Client: Near its N terminus, my target has a phenylalanine set in a short helix. The protein is Rpo5, a DNA-directed RNA polymerase subunit from Candidatus Parvarchaeota, and the binder is a nanobody.

Target: MDIDIFANRLSPKYKILDSNEADSILLRFKCSRSNLPKIRMADPAVIALKANEGDILEITRASKTAGEAVYYRVVIR

Starting binder: QVQLQQSGGGLVQAGGSLRLSCAASGRTSGIAIMGWFRQAPGKEREFVGGILWSDGSTTYADSVRGRFTISRDDAKATVYLQMNSLKPEDTAVYYCATLLVYRDGGSKVLDYIWGQGTQVTVSS

Computed backbone of the complex, before any changes:
Amino acid sequence: MDIDIFANRLSPKYKILDSNEADSILLRFKCSRSNLPKIRMADPAVIALKANEGDILEITRASKTAGEAVYYRVVIR
Amino acid sequence: QVQLQQSGGGLVQAGGSLRLSCAASGRTSGIAIMGWFRQAPGKEREFVGGILWSDGSTTYADSVRGRFTISRDDAKATVYLQMNSLKPEDTAVYYCATLLVYRDGGSKVLDYIWGQGTQVTVSS
């Protein structure tokens, strides 16, 4: 694990979705993995999670104004 | 859940030293990194230094390298910041933080937990 994931940004919370969660998200948004925003295998968060190509990450970021923002990215090479 | 309890801090003359402590409690098995950030008035929070829990290796921001030292007590899940040769520009609220990597059911999670902050004031 590289210290840079800790040092260089206030990282959001990441979660690798299981197959049921991933299917639910794709159904809800009526899209395929190819339609989701991307995150590369070289990304420090992907490395830290040991995520695989094709995994969908749920990303939760704190908002300055209020609450949390949740969004999704698919891991690509 | 993990909680961080900070201690230490206070007022010190330039050239002096302080030692900060940060103890993690709760489900601490997921700790991957512990370290320190600071925020001076009107500025963004900045990285000070950190320690990888796997091998104890440390990294420091350039502004504190050679003056600050991080150490740990693995058994107590506690990290320390020894601050030597303090300067007025080191004045800030210091925050302990930990990066957790753990499983929630079948899903792997990466998250940050922050301490409450402690004031360090260095007078000239």

Consultant: Every structure and outcome here is a computed prediction, untested by experiment. Numbering is sequential along each chain, with no antibody scheme. That phenylalanine is target F6, surrounded by binder I33, F37, F47, A97, L99 and Y112. Binder residues 107 to 111, in CDR3, run beside the target's strand from K13 to I16. Each variant is compared with the template, meaning the best design so far.

Client: Is G35V, in CDR1, neutral for binding?

Consultant: No, it is predicted to be detrimental. Binder G35 only grazes target F6, and valine makes no steady contact. The binder shifts, with its I33 losing target M1 and F6. A side chain here probably crowds the space F6 occupies.

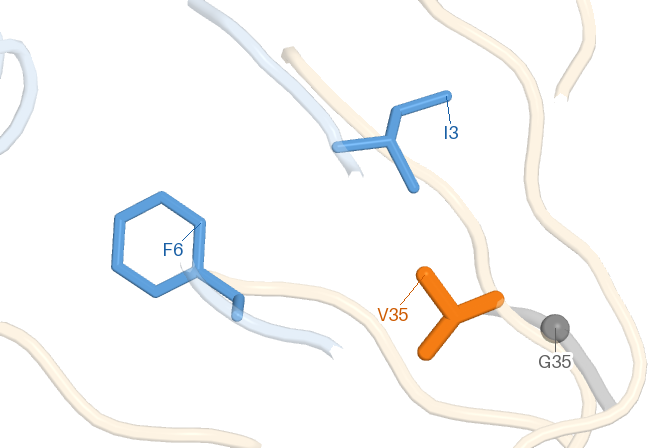
G35V with target I3 and F6; close-ups show the old side chain in gray, the new in orange and target residues in blue. The close-ups each come from a single predicted structure, whose polar contacts are dashed; the text counts only contacts that most of the models share.

Client: What would you expect I33L, also in CDR1, to do to binding?

Consultant: Probably weaken it. Leucine touches the same target residues, M1, I3 and F6, while binder Y112 loses its hydrogen bond to target S11. The local contacts don't explain the decline.

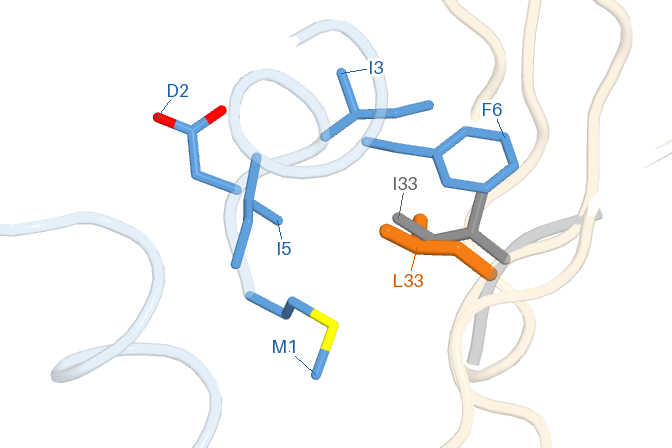
I33L with target M1, D2, I3, I5 and F6.

Client: Is the CDR3 variant with L99N and D111T worth pursuing?

Consultant: No, it is predicted to bind far worse, and no reliable pose emerges. In the template, binder L99 lies against target M1 and F6, and binder D111 against target K13. A polar amide seems ill suited to that greasy patch, but the two effects can't be separated.

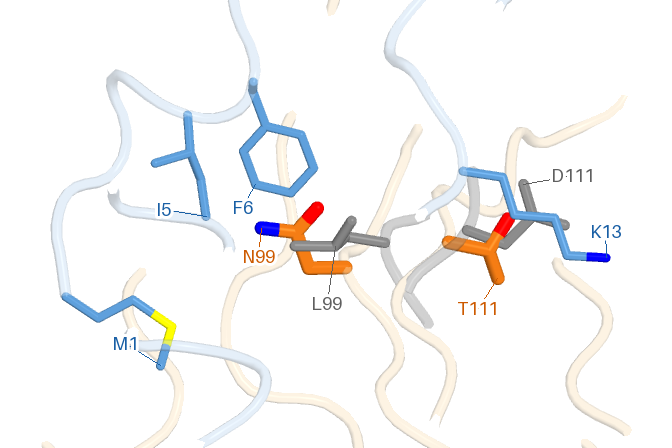
L99N and D111T with target M1, I5, F6 and K13.

Client: Briefly, what is the expected effect of K108M in CDR3?

Consultant: It is expected to diminish binding. Binder K108 pairs its backbone with target I16 and hydrogen-bonds to the backbone of target L49. Methionine still touches L49, but the pose changes and the backbone pairs with target Y14 instead. Lysine's amino group may help hold the strands in register.

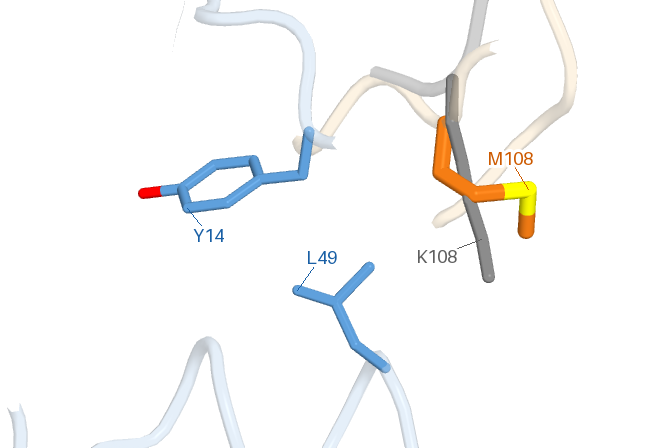
K108M with target Y14 and L49, the old binder laid onto the new pose.

Client: Does S107W, next door, leave binding unchanged?

Consultant: No, predicted binding goes down. Binder S107 hydrogen-bonds to target E21 and the backbone of target I16. Tryptophan loses both bonds and, in a different pose, spreads over target K13, Y14, K15 and E58. The broader contact apparently fails to compensate.

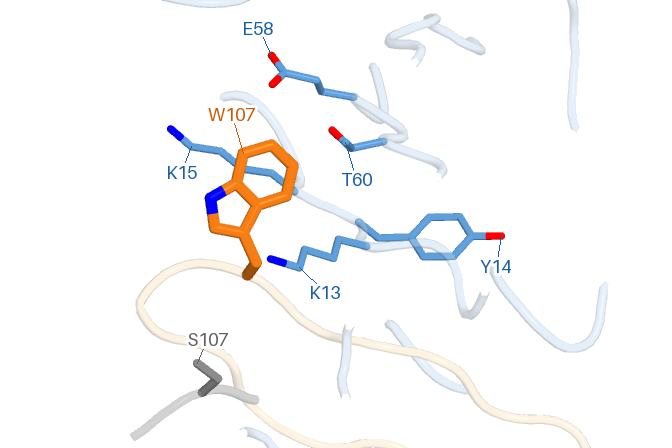
S107W with target K13, Y14, K15, E58 and T60, the old binder laid onto the new pose.

Client: Is M34V, in CDR1, an improvement over the template?

Consultant: No, it is a predicted step backward. Either residue hardly reaches target F6, yet binder F47 loses F6, and binder L110 and Y112 lose target I5. Position 34 typically faces the nanobody's core, so the effect is probably indirect.

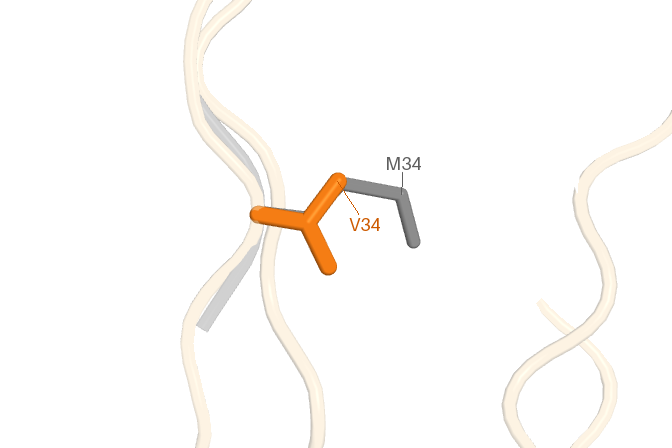
M34V, with no target residue near enough to draw.

Client: Is I33V a neutral change?

Consultant: No, it is predicted to be beneficial, and this variant becomes the template. Valine keeps target M1 and F6 while giving up I3. Binder E44 gains a salt bridge with target R9, and binder L99 reaches target I5, although binder L110 loses it. A smaller branched side chain may let the helix settle more comfortably.

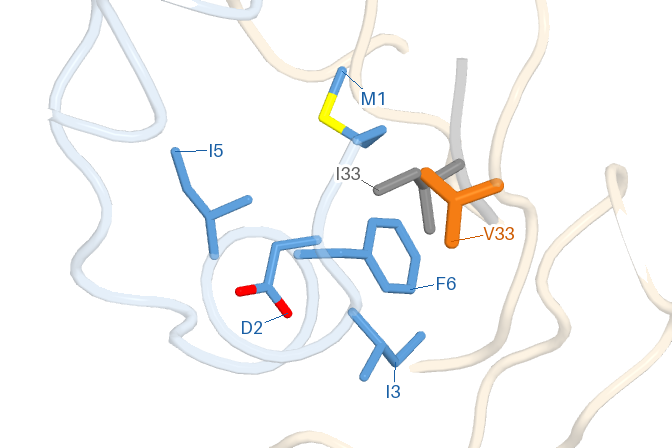
I33V with target M1, D2, I3, I5 and F6.

Client: What should Y112E, in CDR3, do to binding strength?

Consultant: Probably weaken it. Binder Y112 now hydrogen-bonds to the target backbone at I5, F6 and N8, and rests against F6 and S11. Glutamate only brushes the latter two. Its carboxylate cannot donate hydrogen bonds to backbone carbonyls, a likely reason for the loss.

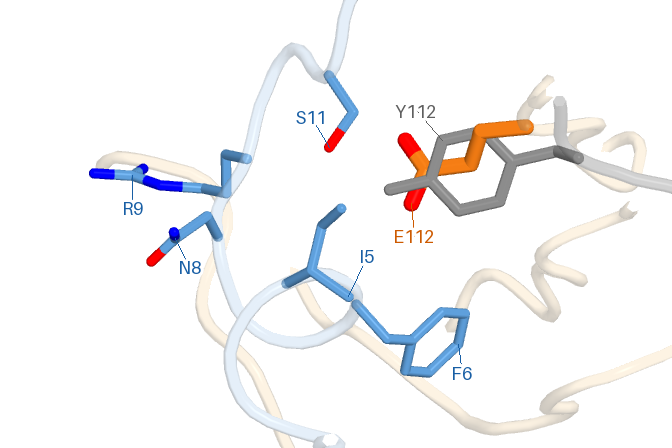
Y112E with target I5, F6, N8, R9 and S11.

Client: Is the S107Q variant worth pursuing?

Consultant: No, predicted binding is much worse, without a dependable pose. Glutamine can donate hydrogen bonds as serine does, but it may be too long to fit between target E21 and the I16 backbone.

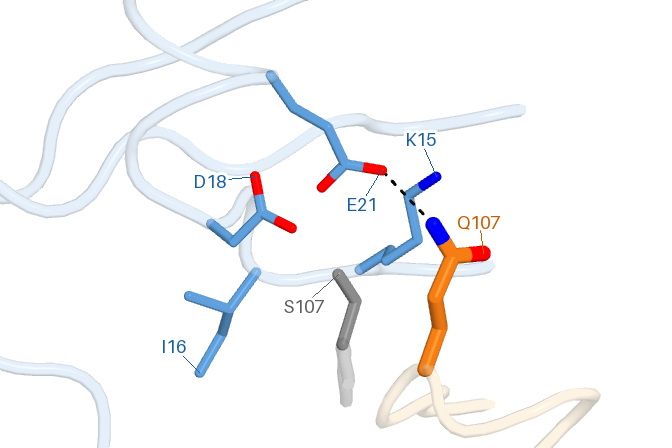
S107Q with target K15, I16, D18 and E21.

Client: In short, what is expected of G35P?

Consultant: It is expected to diminish binding sharply. No convincing pose is found. Proline adds bulk where binder G35 leaves room for target F6, and its lack of a backbone NH could also disrupt the binder's sheet.

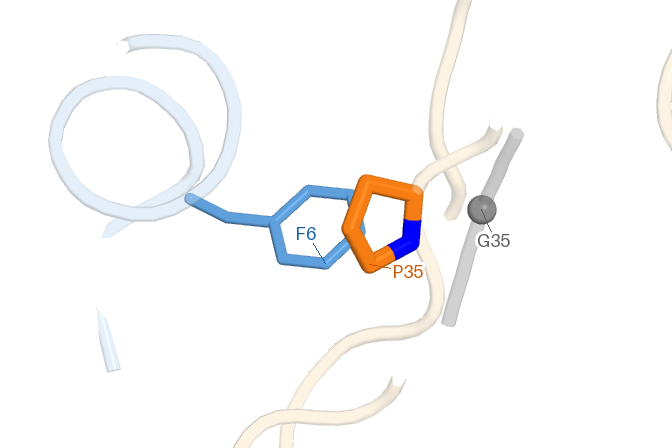
G35P with target F6, the variant laid onto the earlier design's pose.

Client: Does G50H, in CDR2, leave binding as it is?

Consultant: No, predicted binding falls steeply, and the pose becomes uncertain. Binder G50 sits at the edge of contact with target I3 and F6. A histidine ring plausibly takes space the helix needs.

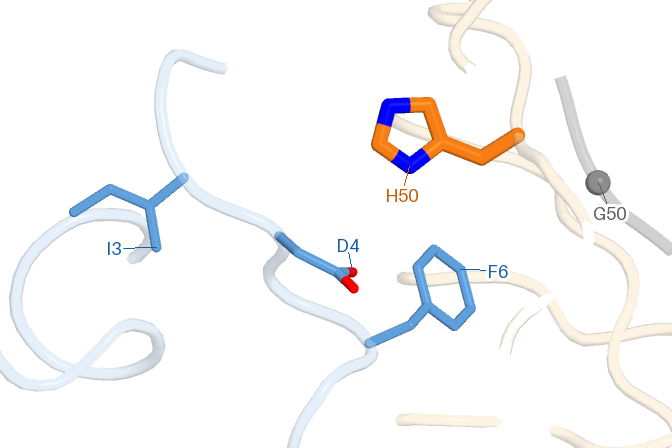
G50H with target I3, D4 and F6.

Client: Do S107N and Y112Q together improve on the template?

Consultant: Yes, they are a predicted improvement, and both carry forward. Binder N107 keeps serine's hydrogen bonds to target I16 and E21 and its contact with K15. Binder Q112 has fewer partners than tyrosine, but still touches target F6 and bonds to its backbone; unlike glutamate, it can donate. The contacts don't clearly explain the gain, and neither substitution can take the credit alone.

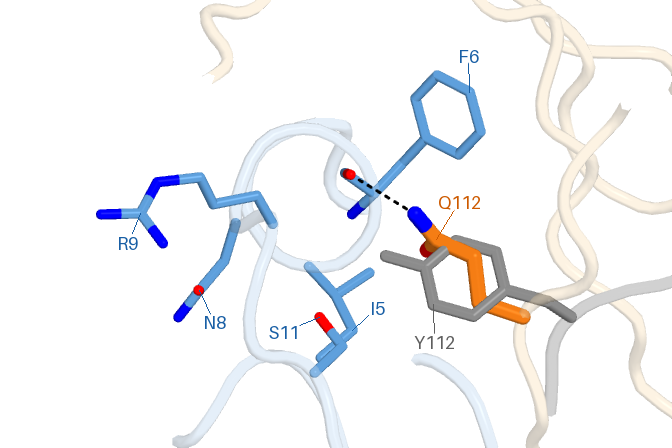
Y112Q with target I5, F6, N8, R9 and S11.

Client: Is L110W, in CDR3, neutral?

Consultant: No, it is predicted to be highly detrimental. Binder L110 pairs its backbone with target Y14 and nestles among Y14, A45, A48 and L49. Tryptophan loses all of that and lies against target R9 in a shifted pose, and binder E44 loses its salt bridge. The hollow appears too small for an indole.

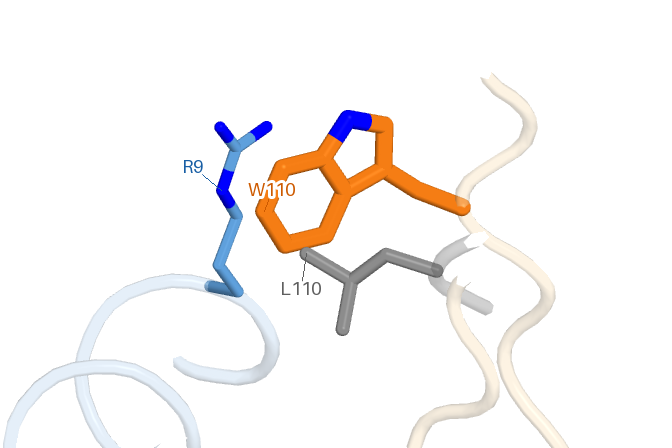
L110W with target R9, the old binder laid onto the new pose.

Client: What would D111G do to binding, if anything?

Consultant: Probably nothing, so the template stays. Binder D111 rests against target K13, which glycine scarcely touches. Despite their opposite charges, the pair seems to contribute little.

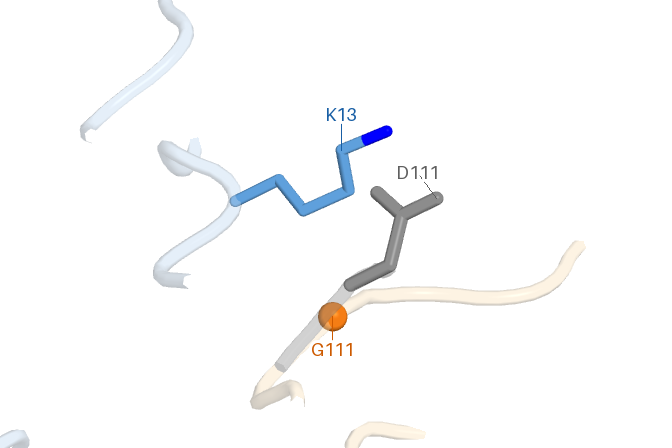
D111G with target K13.

Client: Is V33L combined with Q112Y worth pursuing?

Consultant: No, it is predicted to bind far worse. Leucine keeps valine's current contacts with target I3 and F6. The restored tyrosine touches target S11 but lacks glutamine's contact and hydrogen bond with F6. Leucine at 33 also fared poorly alone, though either substitution could contribute here.

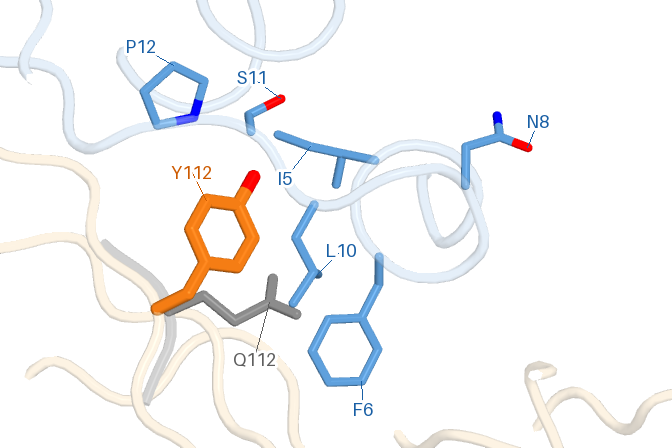
Q112Y with target I5, F6, N8, L10, S11 and P12.

Client: What is the expected effect of M34F with L99G?

Consultant: They are expected to diminish binding greatly. Binder residue 34 remains marginal to target F6, and glycine at 99 all but loses leucine's contact with that ring. Removing part of its hydrophobic cover is a plausible cause, but phenylalanine might also strain the binder's core.

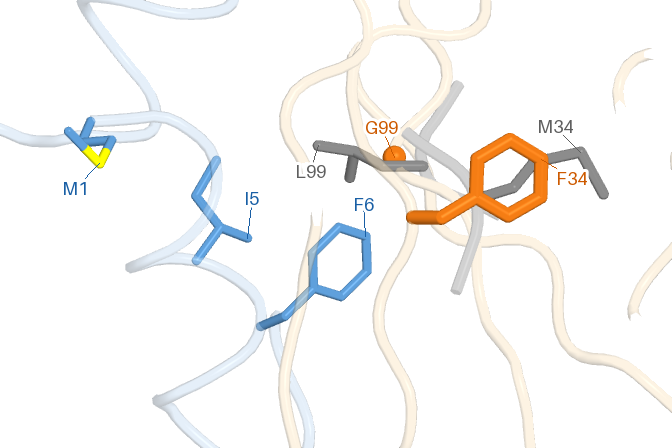
L99G and M34F with target M1, I5 and F6.

Client: Does A32G, in CDR1, leave binding unchanged?

Consultant: No, predicted binding goes up, making this the template. Alanine and glycine alike only skim target M1. However, binder V33 and L99 regain M1 as binder L52 lets it go, and L99 also reaches target I5. Glycine's flexibility may help these neighbors settle.

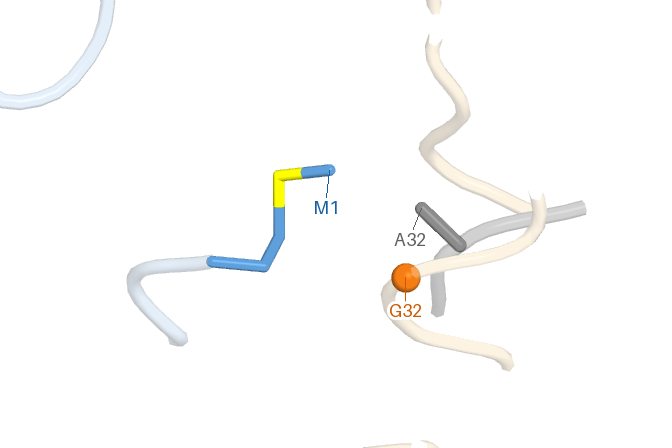
A32G with target M1.

Client: Is L100M with D111W, both in CDR3, an improvement?

Consultant: No, it is a large predicted step backward, with no trustworthy pose. In the template, binder L100 hardly meets target M1, while binder D111 touches target K13. Since glycine is tolerated at 111, added bulk is a likelier problem than lost charge, but L100M may share the blame.

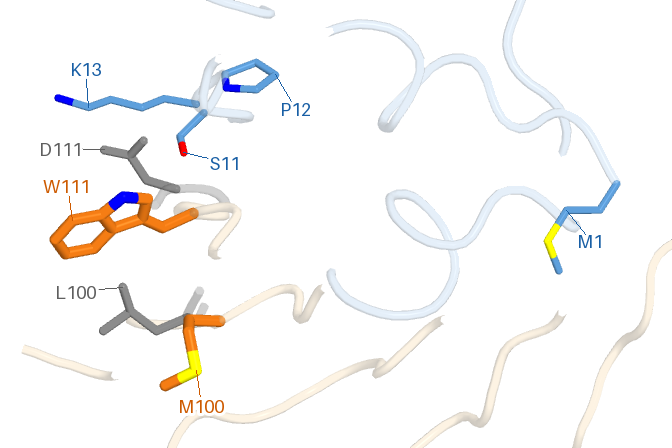
D111W and L100M with target M1, S11, P12 and K13.

Client: Which design comes out best overall?

Consultant: The one carrying A32G, I33V, S107N and Y112Q. It is predicted to bind far better than the starting design, with a confidently modelled interface.

Final binder: QVQLQQSGGGLVQAGGSLRLSCAASGRTSGIGVMGWFRQAPGKEREFVGGILWSDGSTTYADSVRGRFTISRDDAKATVYLQMNSLKPEDTAVYYCATLLVYRDGGNKVLDQIWGQGTQVTVSS

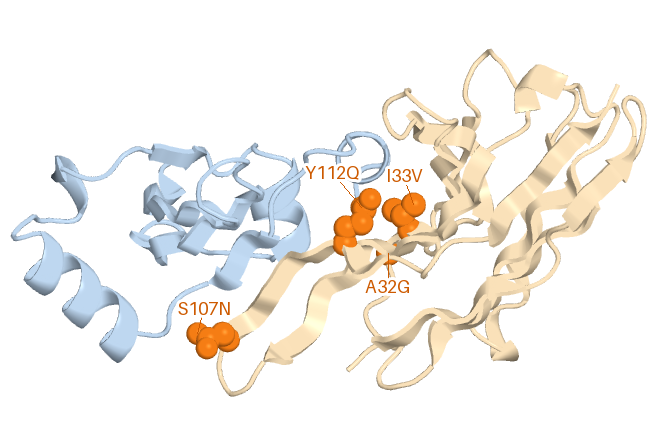
The whole final complex, with the target pale blue, the binder pale orange and side chains that differ from the start as orange spheres.

Client: What does this target want from a binder?

Consultant: The predictions favor a hydrophobic cradle for target F6, built from binder V33, F37, F47, A97 and L99, with glycines at 35 and 50 leaving room. Binder L52 and T59 cover target I3, and binder E44 pairs with target R9. They also favor glycine at binder position 32, methionine at 34, and a hydrogen-bond donor at 112 that reaches the F6 backbone.

Along the target's strand, they favor backbone pairing from binder K108 and L110, with that leucine tucked beside target Y14, A45, A48 and L49. Binder position 107 suits a short polar side chain that bonds to target I16 and E21, while 111 can do without its side chain.

They argue against added bulk at binder positions 35, 50 and 110, long side chains at 107, leucine at 33, methionine at 108 and glutamate at 112. Replacing L99 also looks risky, though that evidence comes only from paired substitutions.